Client: What is the target, and where is the site?

Consultant: It is a SUF system NifU family Fe-S cluster assembly protein from a Chloroflexota bacterium, possibly just one domain of it. The site is a largely helical surface with adjoining loops. All the structures and binding outcomes here are computed, and none is measured.

Client: The target sequence is: MRSGIGHLDEVDRYIVEDHCRNPRNIDPISDYNAEANIDNPFCGDEVTVQLRMEDDRVSAICVHGSGCAITQASASMMGELVEGKRHSEVANSATIMRRMLTEGQEPDADDADAIGDAISLRDVSRFPIRIKCALLAWATLEDAIESLGG

The starting nanobody, our first reference, is: QVQLVESGGGSVQAGGSLRLSCAASGSVSSLALFGWFRQAPGKEREGVAALLRRIGFPYYANSVKGRFTVSLDNAKNTVYLQMNSLKPEDTALYYCAANHRASYMFFKEKIYQYWGQGTQVTVSA

Predicted complex (target, then binder):
């Protein structure tokens, strides 16, 4: 594990590294009804999301992230977190992630629970270049869900 | 495959101590997270303590903090739960759990891939 996480505390870094080595929710789903892909051709970061939205819940999700460690870990953390959640719960988690990363707001206990392992990315807010890496998976998820509207 | 076997349960009077053991066997070298859960009669199973193996960092439910200590013997692949100052409300079936993945979601049952059969702890007034 090389770039972008050397400044995280030891436990946060360990969790981020584990998500990179053991990405969650990477198995294909044949019955997805929404998908999106966002890539940055200049830096090589990319996230692909395929999901099944069923009764207003993410009943299955497949996420692939490539690029820096933060992008890979954030994709894995997002996939694991949102599986089984209602759209409103997913939107709440996304809001908490954006506030934590772009505004530097430390989540309280309830907000930390709403973002699960992604709390390990809290100190990324101090590195503006890396904020986009941490949010890419969430932007891709939003695109996938919006594709169902239309 | 991983197998987990708990031992050390029993009956004790309030204020007493017990040490639970959880021996792990099988594909144990890549286990990253250990947890202890308990289920009192008529209640849902709840997390009690957890340990991230690589860091050695323990986590505790508020109800047991200061009284319980989780530890790991890497040579024996055995996780311990030292329970001091026991109270009648600690009476429960205690389960060991483990996972190959590290996570901050220590007390979410869905995180854990492997579970023991449980060992009974009974604390009398």
């Amino acid at each position: 594990m090389r770039s972008g996480i050397g400044h995280l505390d030891e436990v946060d870094r360990y969790i981020v590294e584990d998500h990179c080595r053991n990405p969650r929710n990477i198995d294909p789903i044949s019955d997805y009804n929404a998908e999106a892909n966002i890539d940055n051709p200049f830096c090589g970061d990319e996230v692909t999301v395929q999901l099944r939205m069923e009764d207003d819940r993410v009943s299955a999700i497949c996420v692939h992230g490539s690029g820096c460690a933060i992008t890979q870990a954030s994709a894995s953390m997002m996939g694991e977190l949102v599986e089984g959640k209602r759209h409103s719960e997913v939107a709440n988690s996304a809001t908490i992630m954006r506030r934590m990363l772009t505004e530097g707001q430390e989540p309280d206990a309830d907000d930390a629970d709403a973002i699960g392992d992604a709390i390990s990315l809290r100190d990324v807010s101090r590195f503006p270049i890396r904020i986009k890496c941490a949010l890419l998976a969430w932007a891709t998820l939003e695109d996938a869900i919006e594709s169902l509207g239309g | 495959q991983v197998q987990l076997v708990e031992s050390g349960g029993g009956s004790v009077q309030a204020g007493g101590s017990l040490r639970l053991s959880c021996a792990a066997s099988g594909s144990v070298s890549s286990l990253a997270l250990f947890g202890w859960f308990r289920q009192a009669p008529g209640k849902e199973r709840e997390g009690v303590a957890a340990l991230l193996r690589r860091i050695g960092f323990p986590y505790y439910a508020n109800s047991v903090k200061g009284r319980f200590t989780v530890s790991l013997d890497n040579a024996k692949n055995t996780v311990y739960l030292q329970m001091n100052s026991l109270k009648p409300e600690d009476t429960a079936l205690y389960y060991c759990a483990a996972n190959h993945r590290a996570s901050y979601m220590f007390f979410k049952e869905k995180i854990y891939q492997y579970w023991g059969q449980g060992t009974q702890v009974t604390v009398s007034a």

How are residues numbered?

Consultant: Sequentially along each chain, without an antibody numbering scheme.

Client: In the binder's CDR3, S103 hydrogen-bonds to the target's D117. What does S103I do?

Consultant: It is strongly disfavored by the calculation, and no reliable bound pose emerges. Isoleucine lacks the hydroxyl and adds branched bulk, either of which could matter beside a carboxylate.

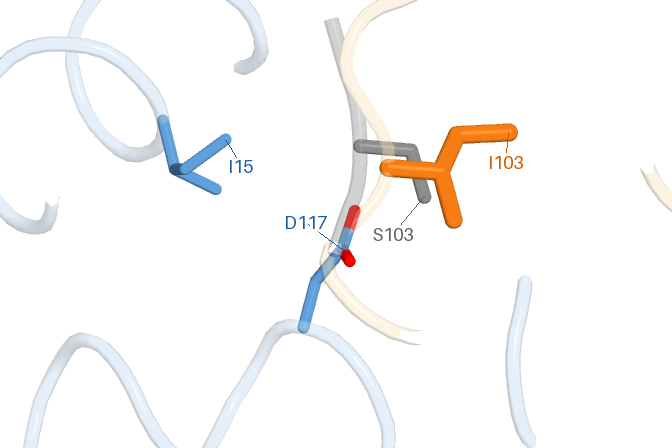
S103I near the target's I15 and D117, with the old side chain gray, the new one orange and target residues blue, as in all the close-ups. Dashes in these pictures mark polar contacts in a single prediction; the discussion ignores those that don't recur across predictions.

Client: The binder's A102, also in CDR3, rests against the target's Y14 and D18, and its backbone hydrogen-bonds to D18 and R24. What about A102I?

Consultant: That design is predicted to bind worse. I102 touches Y14 and I15, but the backbone bonds disappear, as do the binder's L52 contact with Y14 and R54 salt bridge to E17. The larger side chain probably displaces the loop.

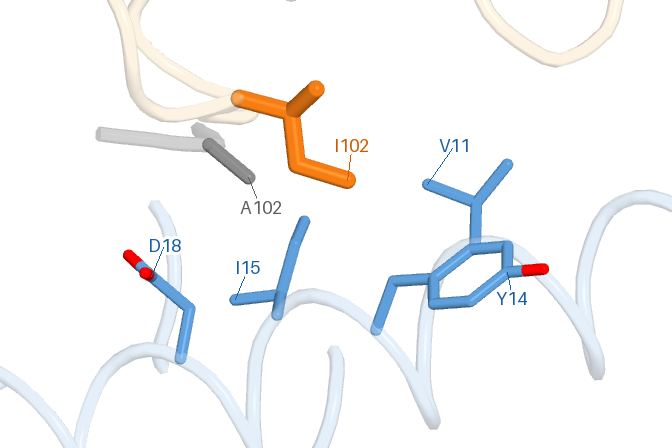
A102I with the target's V11, Y14, I15 and D18.

Client: A32, in the binder's CDR1, only grazes the target's Y14. And A32G?

Consultant: The change is expected to reduce affinity. Glycine still grazes Y14, while the binder's F57 gains contact with V11 and its M105 leaves E80. Those shifts offer no clear explanation, though glycine may loosen the loop.

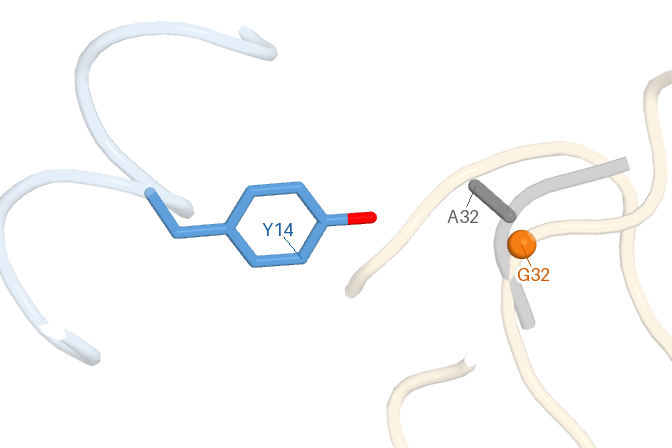
A32G beside the target's Y14.

Client: How does I55M fare? The binder's I55, in CDR2, lies against the target's E10 and Y14.

Consultant: It is predicted to be harmless, with no real gain. Methionine keeps both contacts, so a flexible nonpolar chain seems an adequate substitute. Nearby, the binder's F57 reaches V11 and its L52 loses Y14.

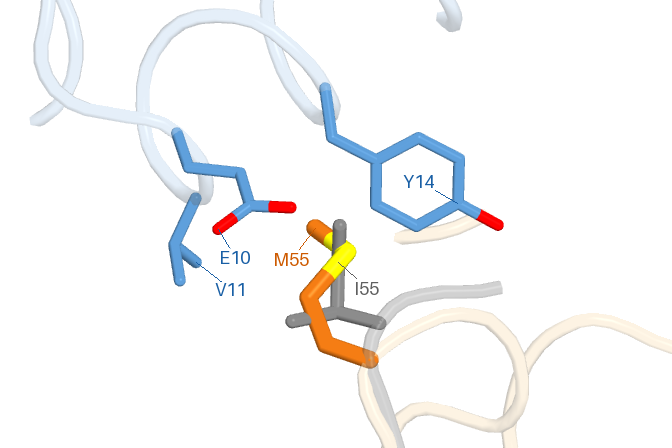
I55M with the target's E10, V11 and Y14.

Client: The binder's Y104, in CDR3, touches the target's V11, D12, I15, I119 and S120. It hydrogen-bonds to D12 and, through its backbone, to D117. What happens with Y104G?

Consultant: The calculation disfavors it. Of that position's contacts, only the backbone bond to D117 survives. Glycine presumably leaves the nonpolar patch of V11, I15 and I119 poorly covered.

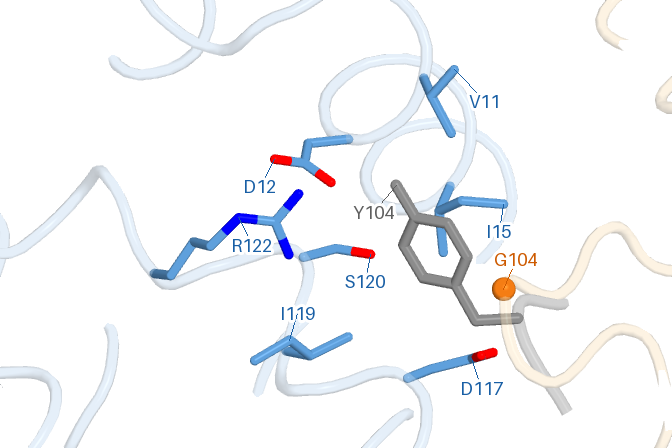
Y104G with the target's V11, D12, I15, D117, I119, S120 and R122.

Client: R101, in the binder's CDR3, sits against the target's R24, positive charge beside positive charge. What does R101Y give?

Consultant: This design is predicted to bind better and becomes the reference. Y101 lies against both N22 and R24 in the target's loop. The likely benefit is that a neutral ring keeps the packing while removing the repulsion.

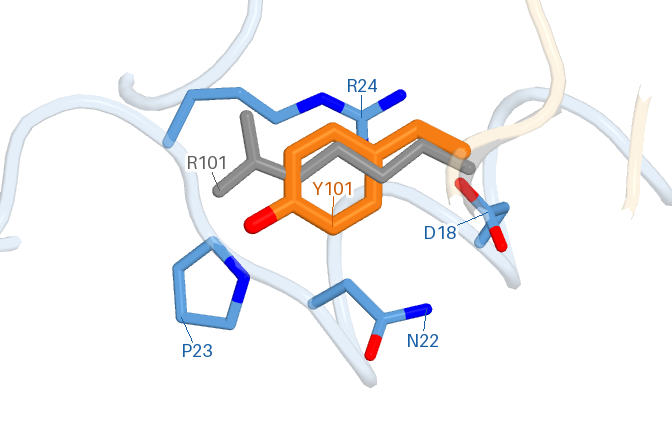
R101Y with the target's D18, N22, P23 and R24.

Client: What about A32K, R54E and Y104I together? The binder's A32 grazes Y14, and Y104 covers the nonpolar patch and bonds to D12. R54, in CDR2, touches Y14 and forms a salt bridge with the target's E17, but lies near its R21.

Consultant: The combination is expected to enhance affinity, and all three changes enter the reference. K32 forms a salt bridge with D18. E54 rests on Y14 and hydrogen-bonds to it, with both the E17 bridge and the R21 repulsion gone. I104 gives up D12 but touches D117 and I119 and keeps the backbone bond. Better charge matching may contribute, but no single change can take the credit.

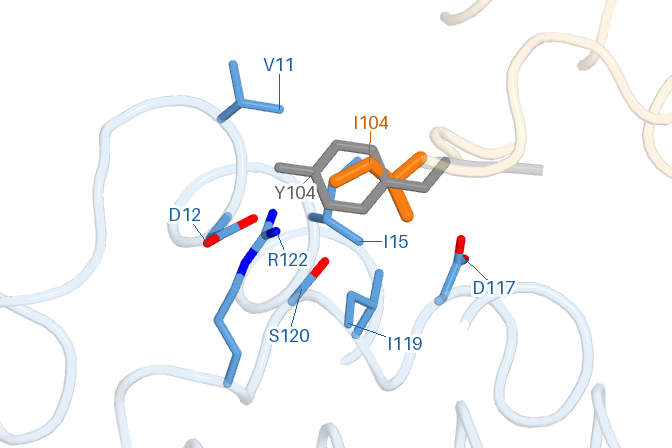
Y104I with the target's V11, D12, I15, D117, I119, S120 and R122.

Client: In this reference, the binder's F57, in CDR2, touches the target's V11. Does F57Y matter?

Consultant: It is predicted to be neutral, so F57 stays. Tyrosine meets V11 too, and its hydroxyl finds no evident partner, suggesting that the ring supplies the contact. Elsewhere, the binder's K110 comes near the target's like-charged K85.

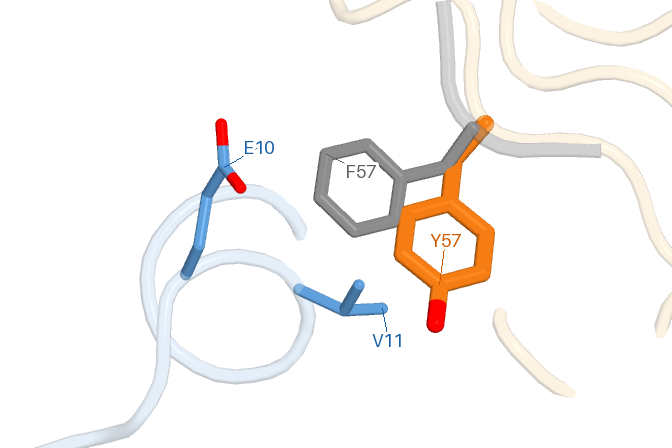
F57Y with the target's E10 and V11.

Client: And A102Y, where the binder's alanine nestles against Y14 and D18 and makes backbone bonds to D18 and R24?

Consultant: The predicted binding is far worse. Y102 touches I15 and D18 and retains the R24 bond, but loses the one to D18. The binder's L52 comes off Y14 and I15, and E54 no longer packs against Y14. As with isoleucine, extra bulk seems to push neighbors off the helix.

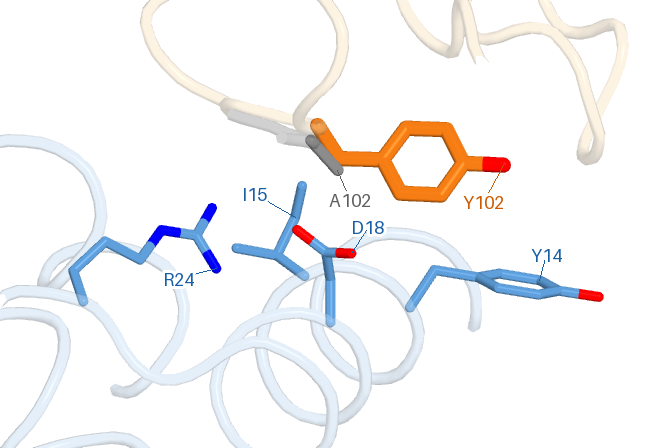
A102Y with the target's Y14, I15, D18 and R24.

Client: How do L52I, I55K and Y101V do together? The binder's L52, in CDR2, contacts Y14 and I15, I55 now contacts V11 and Y14, and Y101 contacts N22 and R24.

Consultant: They are expected to reduce affinity sharply. I52 and K55 each retain only Y14, V101 just brushes D18 and R24, and the binder's A102 loses its hold on D18. Packing thins in several places, which may explain the drop, but the individual effects cannot be separated.

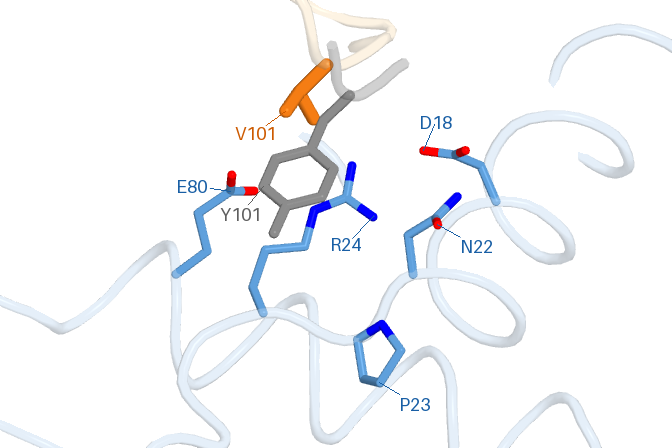
Y101V with the target's D18, N22, P23, R24 and E80.

Client: What if I55Y alone replaces the binder's isoleucine against V11 and Y14?

Consultant: That is predicted to be harmful. Y55 keeps Y14 but not V11, the binder's L52 loses I15, and E54 loses its hydrogen bond to Y14. New CDR3 contacts with I15 and E80 apparently do not compensate. Since methionine is tolerated, the trouble may be the broad, rigid ring.

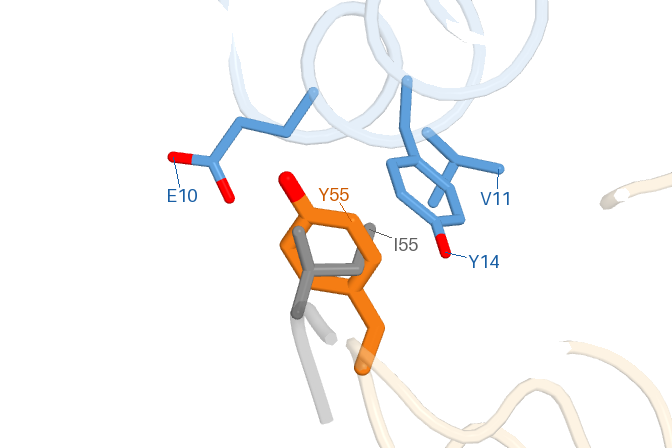
I55Y with the target's E10, V11 and Y14.

Client: Take F57R, Y101P and I104L. The binder's F57 touches V11, Y101 touches N22 and R24, and I104 touches D117 and I119. What is the outcome?

Consultant: The set is disfavored by the calculation. R57 keeps V11 and adds a salt bridge to E10, and L104 contacts I15, I119 and S120 with its backbone bond intact. However, P101 keeps only R24, and the binder's L52 loses I15. The cause is unresolved, but a new salt bridge clearly does not guarantee a better prediction.

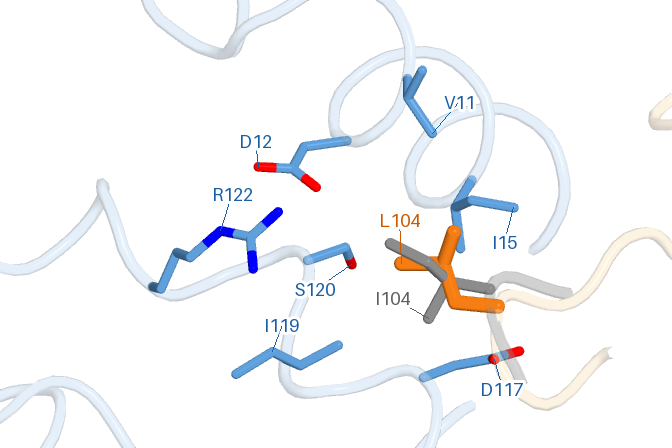
I104L with the target's V11, D12, I15, D117, I119, S120 and R122.

Client: What does S103L do in place of the binder's serine that bonds to D117?

Consultant: It is predicted to be very harmful, leaving no trustworthy pose to inspect. Leucine branches differently from isoleucine yet fares similarly, which suggests a need for small size, the hydroxyl, or both.

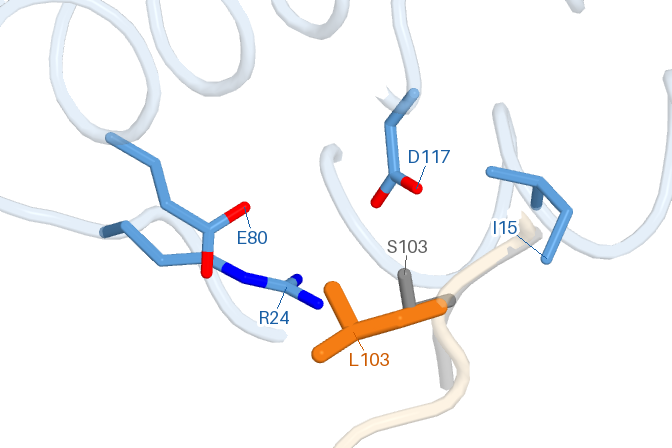
S103L with the target's I15, R24, E80 and D117.

Client: M105, in the binder's CDR3, currently rests on the target's D113 and G116. And M105Q?

Consultant: The calculation favors it, and it joins the reference. Q105 keeps G116, drops D113 and shows no new hydrogen bond, so the contacts do not explain the gain. A polar amide may simply suit these acidic surroundings better.

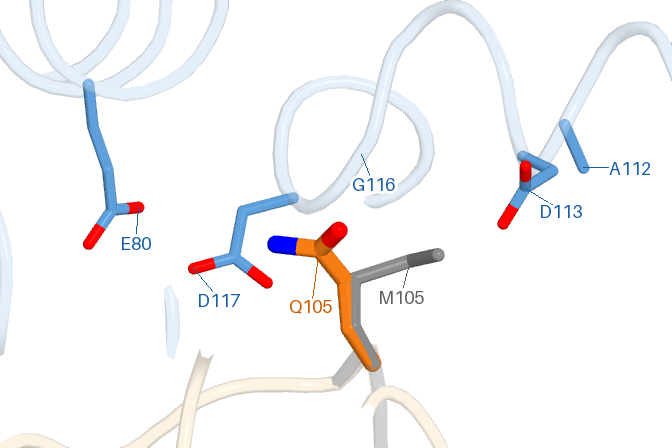
M105Q with the target's E80, A112, D113, G116 and D117.

Client: The binder's N99, in CDR3, has no lasting contact with the target. What comes of N99S?

Consultant: Predicted affinity is essentially unchanged, and N99 is kept. Serine makes no lasting contact either, which probably explains the indifference. The binder's I104 loses a contact it has with V11 in the reference, at no apparent cost.

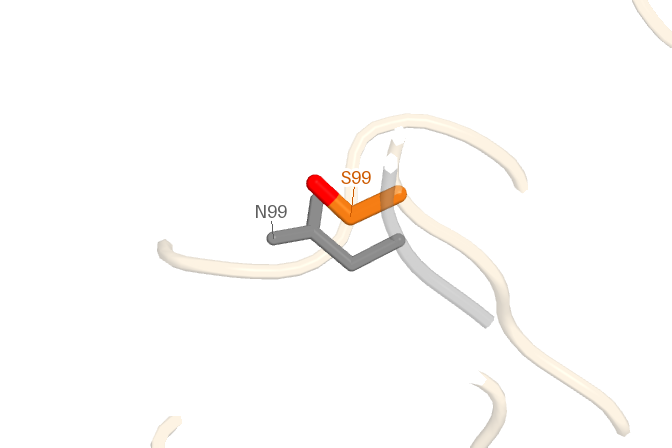
N99S, with no target residue close enough to be drawn.

Client: What about A102E, at the binder's alanine beside Y14 and D18?

Consultant: The design is predicted to bind much worse, and its placement on the target is uncertain. Every larger residue tried here is disfavored, pointing to limited room. Glutamate would also bring a negative charge close to D18.

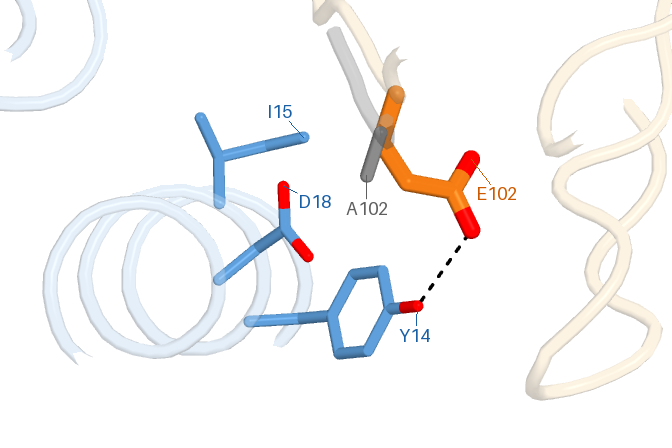
A102E with the target's Y14, I15 and D18.

Client: Consider L52D, S103H and K108N. The binder's L52 contacts Y14 and I15, S103 bonds to D117, and K108, in CDR3, forms a salt bridge with the target's D113.

Consultant: Together they are heavily disfavored by the calculation, with no dependable pose. They put a charge at a nonpolar contact, enlarge the serine and remove a salt bridge partner. Any of these could contribute, and this design cannot tell them apart.

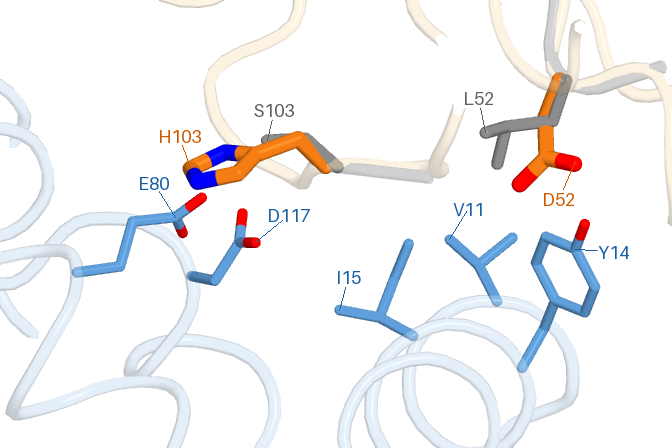
S103H and L52D, laid onto the earlier design's pose, with the target's V11, Y14, I15, E80 and D117.

Client: And L52V alone, at the binder's leucine spanning Y14 and I15?

Consultant: Lower affinity is expected. V52 touches Y14 but not I15, probably because it is too short to reach both. The binder's K110 also approaches the target's K85, an unfavorable charge pairing.

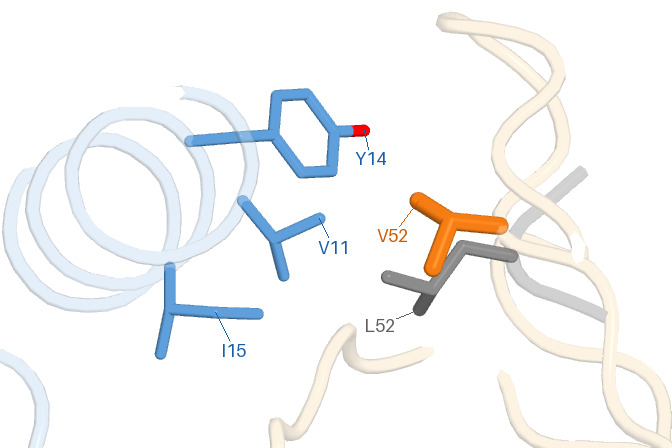
L52V with the target's V11, Y14 and I15.

Client: Which design is best overall?

Consultant: The reference carrying A32K, R54E, R101Y, Y104I and M105Q. It is predicted to bind far better than the start, and its modelled interface is confident.

Its sequence is: QVQLVESGGGSVQAGGSLRLSCAASGSVSSLKLFGWFRQAPGKEREGVAALLREIGFPYYANSVKGRFTVSLDNAKNTVYLQMNSLKPEDTALYYCAANHYASIQFFKEKIYQYWGQGTQVTVSA

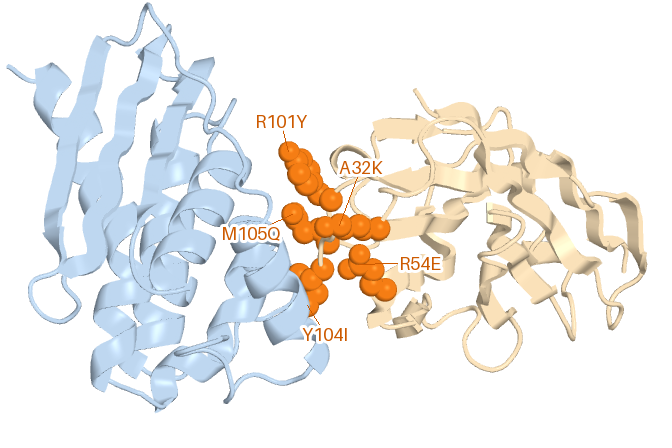
The whole final complex, with the target pale blue, the binder pale orange and the side chains that differ from the start as orange spheres.

Client: So what does this target want from a binder?

Consultant: The predictions favor a small, close-fitting core in CDR3: alanine at 102, with backbone bonds to the target's D18 and R24, and serine at 103, bonded to D117. Around it, they favor nonpolar cover for the target's V11, Y14, I15 and I119. That means leucine at binder position 52, isoleucine or methionine at 55, phenylalanine or tyrosine at 57, and a substantial side chain such as isoleucine at 104.

Toward the edges, they prefer tyrosine to arginine at 101, beside the target's R24, and glutamine to methionine at 105. The best design also pairs its K32 with D18, E54 with Y14 and K108 with D113, though none of these is tested alone. The predictions argue against larger residues at 102, bulky nonpolar ones at 103, glycine at 32 or 104, a shorter side chain at 52 and tyrosine at 55.